# Antibody variants against the PX domain of human neutrophil cytosol factor 1

Target sequence: TFIRHIALLGFEKRFVPSQHYVYMFLVKWQDLSEKVVYRRFTEIYEFHKTLKEMFPIEAGAINPENRIIPHLPAPKWFDGQRAAENRQGTLTEYCSTLMSLPTKISRCPHLLDFFKVRPDDL

Starting Fv, with heavy (HC) and light (LC) chains each numbered sequentially: VH: QVQLQQSGPRLVRPSQTLSLTCAISGDSPSGSIDGWSWIRQSPSRGLEWLGRTFLRSPEDNYYAVSVKSRITVNPDTSRNQFTLQLNSVTPEDTALYYCARYLWDDSGRSYFDYWGQGTLVTVSS VL: QSALTQPASVSGSPGQSITISCTGTSSDIGGYNSVSWYQQHPDKAPKVLLYDVSKRPSGVSSRFSGSKSGNTASLTISGLQAEDQADYHCSSPADPTIMVFGGGTKLTVL

Predicted starting complex, target first:
């Protein structure tokens, strides 16, 4: 199983357990099914850190010239709705680049598990 | 809980490099993104934020305009610490230096919640 | 970027309410709702009292409240107590990557 395409649909504000923002992704799978998943930025950032640890050469940890994993900027000082709006372009480009990476990365279990539907997505 | 322990010299000569270290111990809460900052305090300027690093993402460092040309904040993930290097110091860099954690989470909390004990650094000949 | 302007000192008697102002520009306080306030007792590191203008972290007394109007943020301490004698600092972003602080206010409880 693999992912064909990931599109950012937008973000929305949630209130449980406290106010926060989630980003909505449309994930098109190998079987052409499309699923919508919701992820907080802290989850996406942690996914990114783990991905870099799994592929240190491609993250540029050994030689910066070998980096192909896209950069995901850390949060600015002060976030809110404006930051969430601005982050949409960054996340769109990030996901597009992830799907263009070699299949050992773009189809790795860690990436696929991150974009699978969770109970909270339903 | 997080604890921050500072170390480094307390006297630095003009034109030299000021170097301080902040060691991190304890557990960070999950679900947040931690920035690690240096802030200094002087009677004439009060608190002044200097720069921020992320332990696994130094490409995301940010620095205050006033020191941007002279400052580096370096993470050291293997020792769970980060350092301040401020080049070409003058007596105006004399201050009480703090390291601090900048808490960021998805609910919009963003502030300095843990601080080191402070290191008074004097720059004089 | 400019330092935020706070009064150098304020004073009050036990039981009174006092307010400390923090004035900036449209580029910092006026442009962001991320104003924070820190309390600092002598020889101690600062401790956060408020963030996002008016929100209190867990463990901070409801006697501390905050507000903002235009380019000015305010910290109000009600029911003033002797242990409130300290320095108070405000902070705000000046852009998404730059944080600035006020010059600090010494509160004396008489």
């Amino acid at each position: 199983t693999f992912i064909r395409h990931i599109a950012l649909l937008g973000f929305e504000k949630r209130f449980v357990p406290s106010q926060h923002y989630v980003y909505m992704f449309l994930v098109k799978w190998q079987d052409l099914s499309e699923k919508v998943v919701y992820r907080r930025f802290t989850e996406i950032y942690e996914f990114h850190k783990t991905l870099k640890e799994m592929f240190p050469i491609e993250a540029g940890a050994i030689n910066p010239e070998n980096r192909i994993i896209p950069h995901l900027p850390a949060p600015k000082w002060f976030d809110g709705q404006r930051a969430a709006e601005n982050r949409q372009g960054t996340l769109t480009e990030y996901c597009s680049t992830l799907m263009s990476l070699p299949t050992k990365i773009s189809r790795c279990p860690h990436l696929l598990d991150f974009f699978k539907v969770r109970p909270d997505d339903l | 809980q997080v604890q921050l322990q500072q170390s480094g010299p307390r006297l630095v000569r003009p034109s030299q490099t000021l170097s301080l270290t902040c060691a991190i111990s304890g557990d960070s809460p999950s679900g947040s993104i931690d920035g690690w900052s240096w802030i200094r305090q002087s009677p004439s300027r009060g608190l002044e934020w200097l720069g921020r690093t992320f332990l696994r993402s130094p490409e995301d460092n940010y620095y205050a305009v006033s020191v941007k040309s002279r400052i580096t904040v370096n993470p050291d993930t293997s020792r769970n610490q980060f350092t301040l290097q401020l080049n070409s110091v003058t007596p105006e860099d004399t201050a009480l230096y703090y390291c601090a954690r900048y808490l960021w989470d998805d609910s919009g909390r963003s502030y300095f919640d843990y601080w080191g004990q402070g290191t008074l650094v004097t720059v004089s000949s | 970027q400019s330092a935020l302007t706070q009064p150098a000192s304020v004073s009050g008697s036990p039981g009174q309410s006092i307010t400390i102002s923090c004035t900036g520009t449209s580029s910092d306080i006026g442009g962001y709702n991320s104003v924070s306030w820190y309390q600092q007792h002598p020889d101690k590191a600062p401790k956060v009292l408020l963030y996002d203008v008016s929100k209190r972290p867990s463990g901070v007394s409801s006697r501390f409240s905050g507000s903002k109007s235009g380019n000015t943020a305010s910290l109000t301490i009600s029911g003033l107590q002797a242990e409130d004698q300290a320095d108070y600092h405000c902070s705000s972003p000046a852009d998404p990557t730059i944080m600035v602080f006020g010059g600090g206010t010494k509160l004396t409880v008489l």

All structures and binding effects here were predicted by computation, not measured.

## Step 1: HC G31T + HC S37W + LC M99Y

Predicted affinity decreased sharply from the starting design, which remained the reference. HC Gly31 had grazed target Thr42, while HC Ser37 brushed target Trp77 and LC Met99 lay against it. Two added aromatic rings may have crowded that tryptophan, but the variant could not be placed reliably.

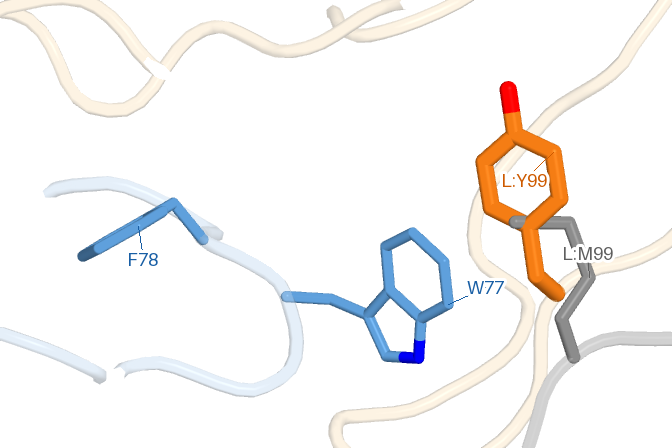
LC M99Y with target Trp77 and Phe78, showing the old side chain in gray, the new in orange and target residues in blue. Dashes in these pictures mark polar contacts in a single prediction; the text counts only contacts that most of the models share.

## Step 2: HC R52W + LC P93I + LC P96W

This variant was predicted to bind more weakly. The hydrogen bonds from HC Arg52 to the target Pro75 backbone and from LC Pro96 to the target Trp77 backbone disappeared. Each new side chain found contacts, but the binder shifted, and HC Ile33 left target Phe41 and Pro75. Added hydrophobic surface apparently could not compensate.

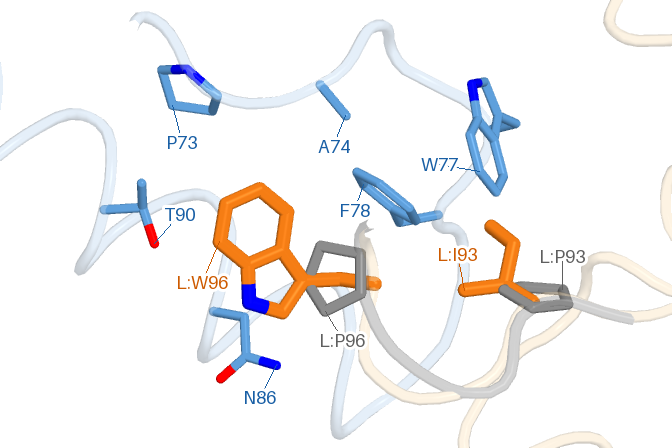
LC P96W + LC P93I with target Pro73, Ala74, Trp77, Phe78, Asn86 and Thr90, the old binder overlaid on the new pose.

## Step 3: HC S37M + HC D106R + LC P93Q

The combination was computed to be strongly unfavorable. HC Asp106 had formed a salt bridge with target Arg40 and hydrogen bonds with Phe41 and Thr42. Reversing its charge was a plausible cause, though the accompanying changes and an uncertain pose left this unproven.

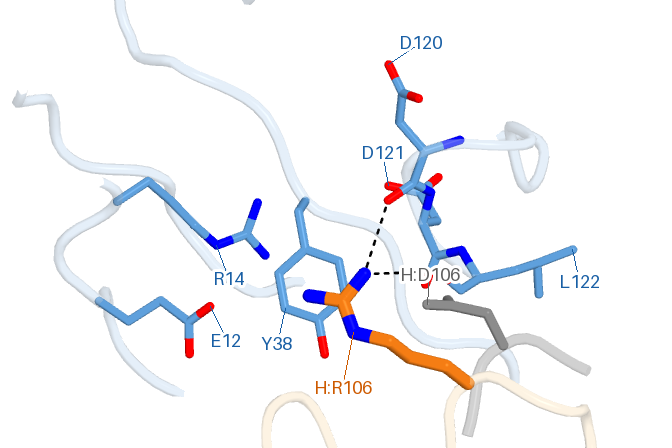
HC D106R with target Glu12, Arg14, Tyr38, Asp120, Asp121 and Leu122, the old binder overlaid on the new pose.

## Step 4: HC R52F + LC S34W + LC T97W

Predicted affinity decreased. Unlike arginine, HC Phe52 could not donate a side-chain hydrogen bond to target Pro75, and it made no lasting contact. The new LC tryptophans spread along target Leu72 to Trp77, but the binder moved and HC Phe54 lost target Ala74. Their bulk may have displaced existing contacts.

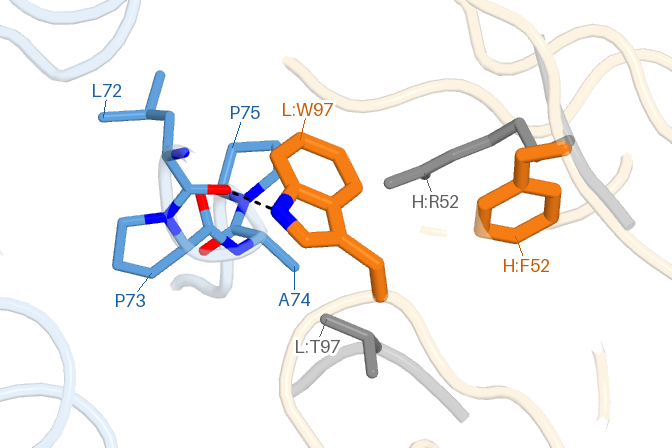
LC T97W + HC R52F with target Leu72, Pro73, Ala74 and Pro75, the old binder overlaid on the new pose.

## Step 5: LC T97D + LC M99L

With this pair, the design was predicted to bind more tightly and became the reference. LC Asp97 kept threonine's backbone hydrogen bond to target Trp77 and added a salt bridge with Lys76. LC Leu99 rested against target Trp77 as methionine had. Charge pairing was the likelier explanation, although neither change was tried alone.

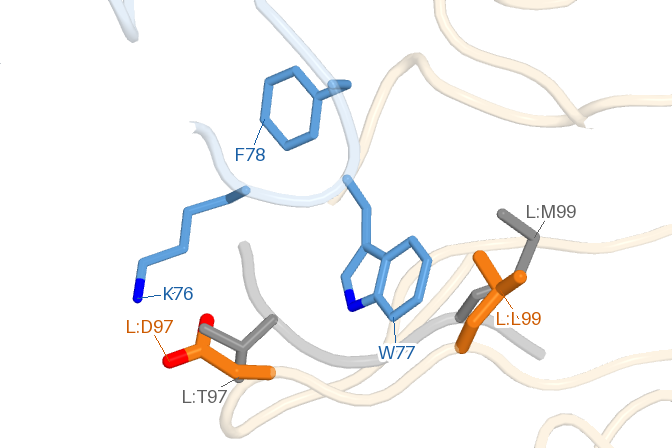
LC T97D + LC M99L with target Lys76, Trp77 and Phe78.

## Step 6: HC S57D

The change was computed to be unfavorable and was dropped. HC Ser57 had hydrogen-bonded to target Tyr45 and Lys52 and touched Lys49; aspartate made only a salt bridge with Lys52. A charged group is costly to strip of water, so the small, neutral hydroxyl may have suited this helix better.

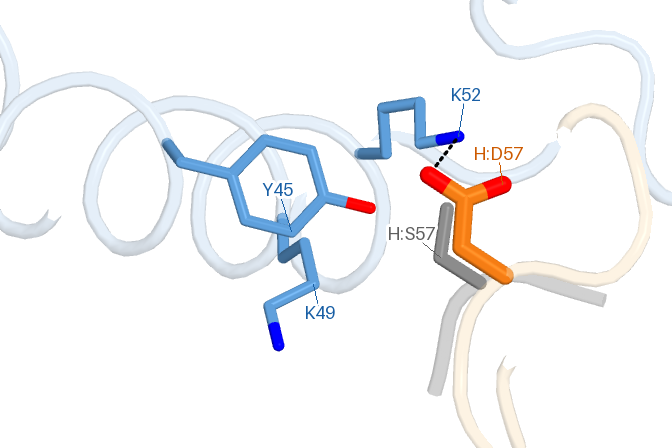
HC S57D with target Tyr45, Lys49 and Lys52.

## Step 7: HC S32V + HC F54Y + HC R56H

Predicted affinity increased slightly, making this the reference. HC Val32 still only skimmed target Thr42, and HC Tyr54 preserved the ring contact with target Ala74. HC His56 gave up arginine's salt bridges with target Glu46 and Glu53 but stayed against Lys49. A mostly neutral histidine may have eased repulsion from that lysine, though its contribution was not isolated.

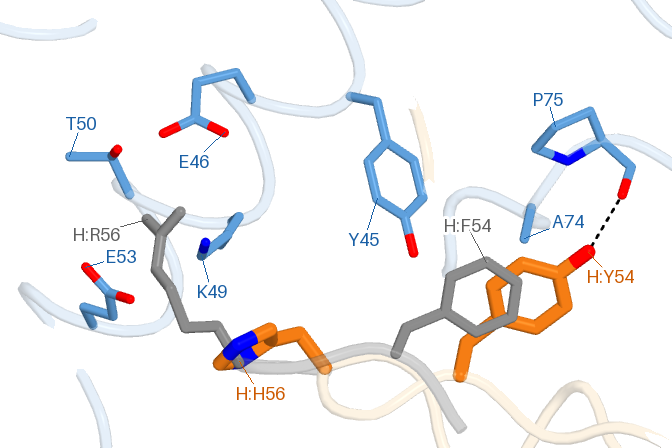
HC R56H + HC F54Y with target Tyr45, Glu46, Lys49, Thr50, Glu53, Ala74 and Pro75.

## Step 8: HC D106G + LC P93Q + LC L99V

This design was predicted to bind far more weakly than the reference, and its pose was unreliable. Glycine removed the HC Asp106 carboxylate that had engaged target Arg40 to Thr42, while valine shortened the LC side chain beside target Trp77. Either could have mattered, as could replacing LC Pro93, despite its lack of a persistent contact.

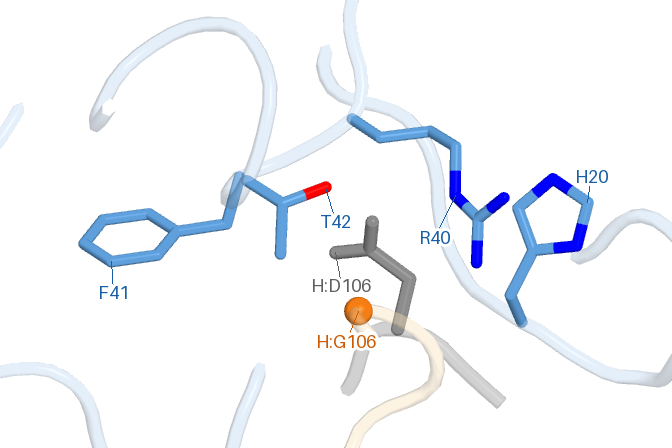
HC D106G with target His20, Arg40, Phe41 and Thr42.

## Step 9: HC Y102M + HC D106Y + LC D97Q

Together these changes decreased predicted affinity. HC Met102 still met target Trp77, HC Tyr106 target Arg40, and LC Gln97 target Lys76. However, the salt bridges to both basic residues vanished, along with the hydrogen bonds to target Phe41 and Thr42. Contact alone seemed a poor substitute for complementary charge.

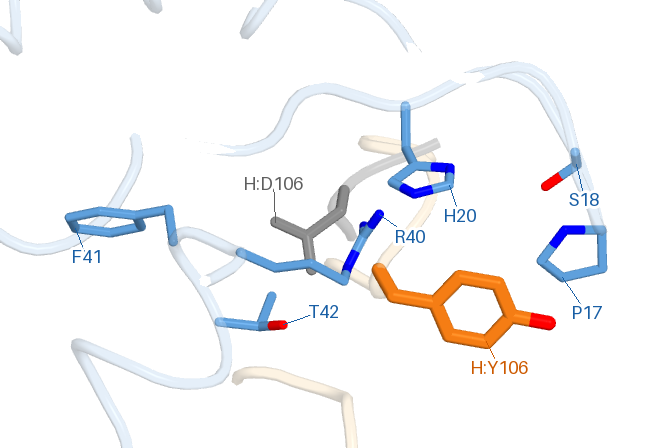
HC D106Y with target Pro17, Ser18, His20, Arg40, Phe41 and Thr42.

## Step 10: HC G108D

Computed to be slightly favorable, this change joined the reference. HC Gly108 had made no regular contact, whereas aspartate reached target Gly80. HC Ser107 also gained a hydrogen bond to the target Gln19 backbone, and LC Tyr32 met target Trp77. The benefit may therefore have been partly indirect.

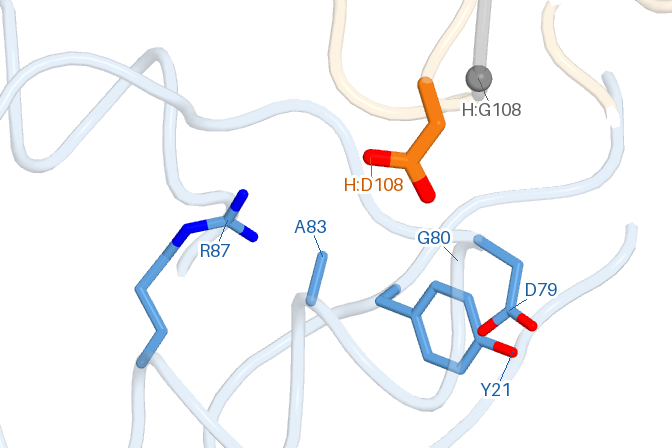
HC G108D with target Tyr21, Asp79, Gly80, Ala83 and Arg87.

## Step 11: HC Y102L

The leucine variant was predicted to bind more weakly. HC Tyr102 had both pressed against target Trp77 and hydrogen-bonded to it, while leucine kept only the nonpolar contact. This suggested that tyrosine's hydroxyl, its flat ring or both mattered here.

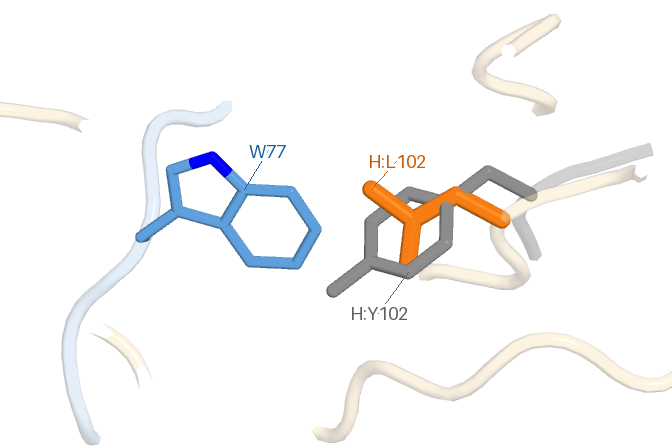
HC Y102L with target Trp77.

## Step 12: HC G31V + HC D105Y + LC P96F

A large decrease in predicted affinity followed. Both HC positions touched the target only marginally, before and after. LC Pro96, however, had nestled against target Lys76 and Phe78 and shared a backbone hydrogen bond with Trp77; phenylalanine merely brushed Arg82. Proline's rigidity may have shaped the loop for those contacts, although the HC changes could also have contributed.

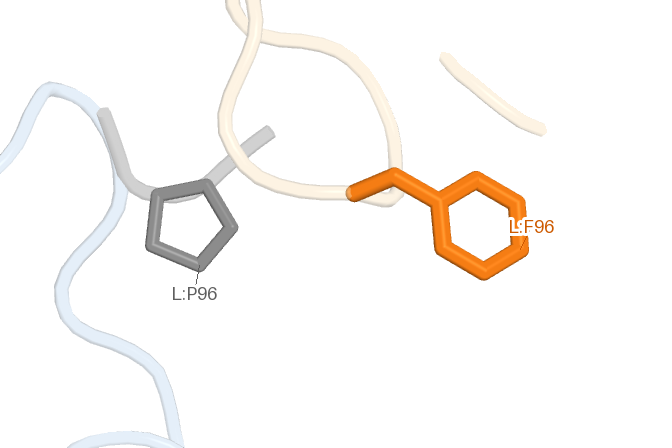
LC P96F, the old binder overlaid on the new pose, with no target residue near enough to draw.

## Step 13: LC D95S

Predicted affinity was essentially unchanged, so the reference kept LC Asp95. Aspartate and serine each made only glancing contact with target Trp77, consistent with a peripheral position. Contacts gained elsewhere, including a salt bridge from HC Asp108 to target Arg87, brought no evident net benefit.

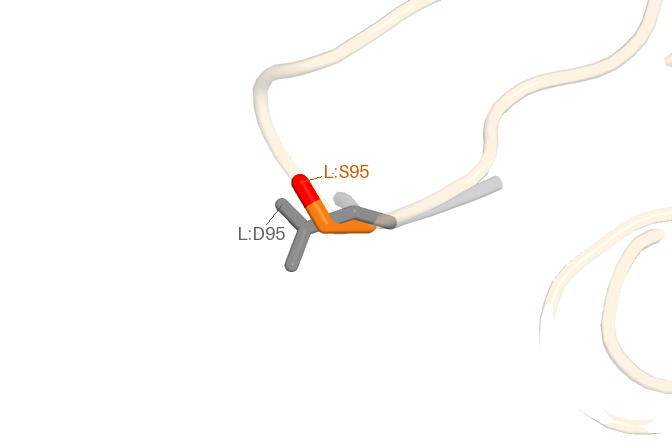
LC D95S, with no target residue near enough to draw.

## Step 14: HC E59H

Histidine here was computed to be unfavorable. Like HC Glu59, it touched and hydrogen-bonded to target His71, so its own contacts did not explain the result. Neighboring HC Asp60 lost its hydrogen bond to target His71, a possible indirect cost.

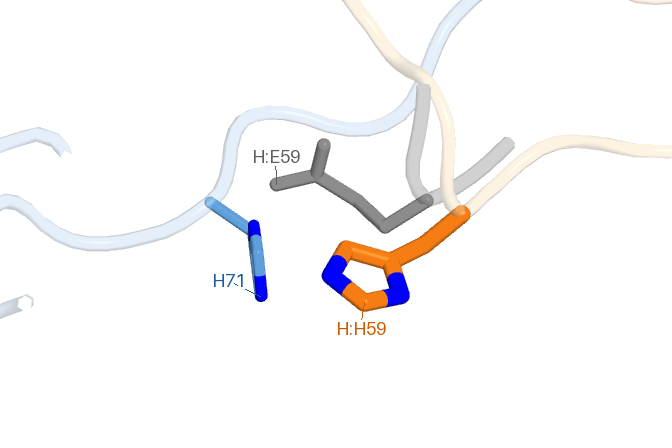
HC E59H with target His71.

## The final design and what the target wants

The best design was the reference from step 10, carrying HC S32V + HC F54Y + HC R56H + HC G108D + LC T97D + LC M99L. It was predicted to bind far more tightly than the start, with a confidently modelled interface.

Final sequence: VH: QVQLQQSGPRLVRPSQTLSLTCAISGDSPSGVIDGWSWIRQSPSRGLEWLGRTYLHSPEDNYYAVSVKSRITVNPDTSRNQFTLQLNSVTPEDTALYYCARYLWDDSDRSYFDYWGQGTLVTVSS VL: QSALTQPASVSGSPGQSITISCTGTSSDIGGYNSVSWYQQHPDKAPKVLLYDVSKRPSGVSSRFSGSKSGNTASLTISGLQAEDQADYHCSSPADPDILVFGGGTKLTVL

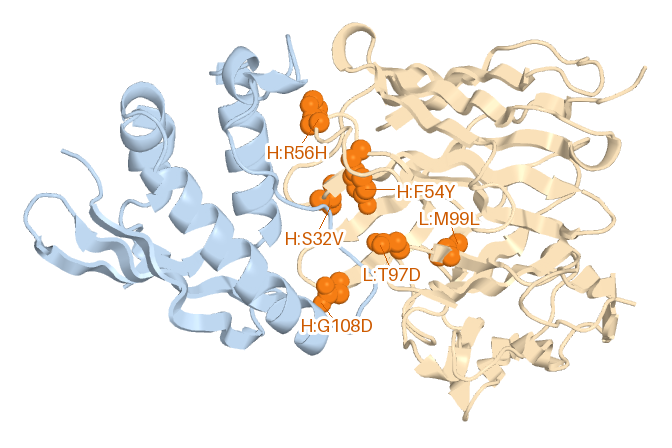
The final complex, with the target pale blue, the binder pale orange and side chains that differ from the start as orange spheres.

The predictions favored a close fit around target Trp77, with tyrosine at HC 102, arginine at HC 52, leucine at LC 99 and prolines at LC 93 and 96. HC Ile33 and HC Trp104, neither of which was varied, supplied hydrophobic contact with target Phe41, Thr42 and Pro75.

They also favored well-placed acids: HC Asp106 at target Arg40 to Thr42, LC Asp97 at target Lys76, HC Glu59 alongside HC Asp60 at target His71 and, modestly, HC Asp108 near target Gly80. Serine was preferred to aspartate at HC 57, so a new salt bridge was no guarantee.

The patterns to avoid, inferred largely from combined changes, were removing HC Asp106, replacing those LC prolines and crowding the target's Trp77 loop with additional large aromatic side chains.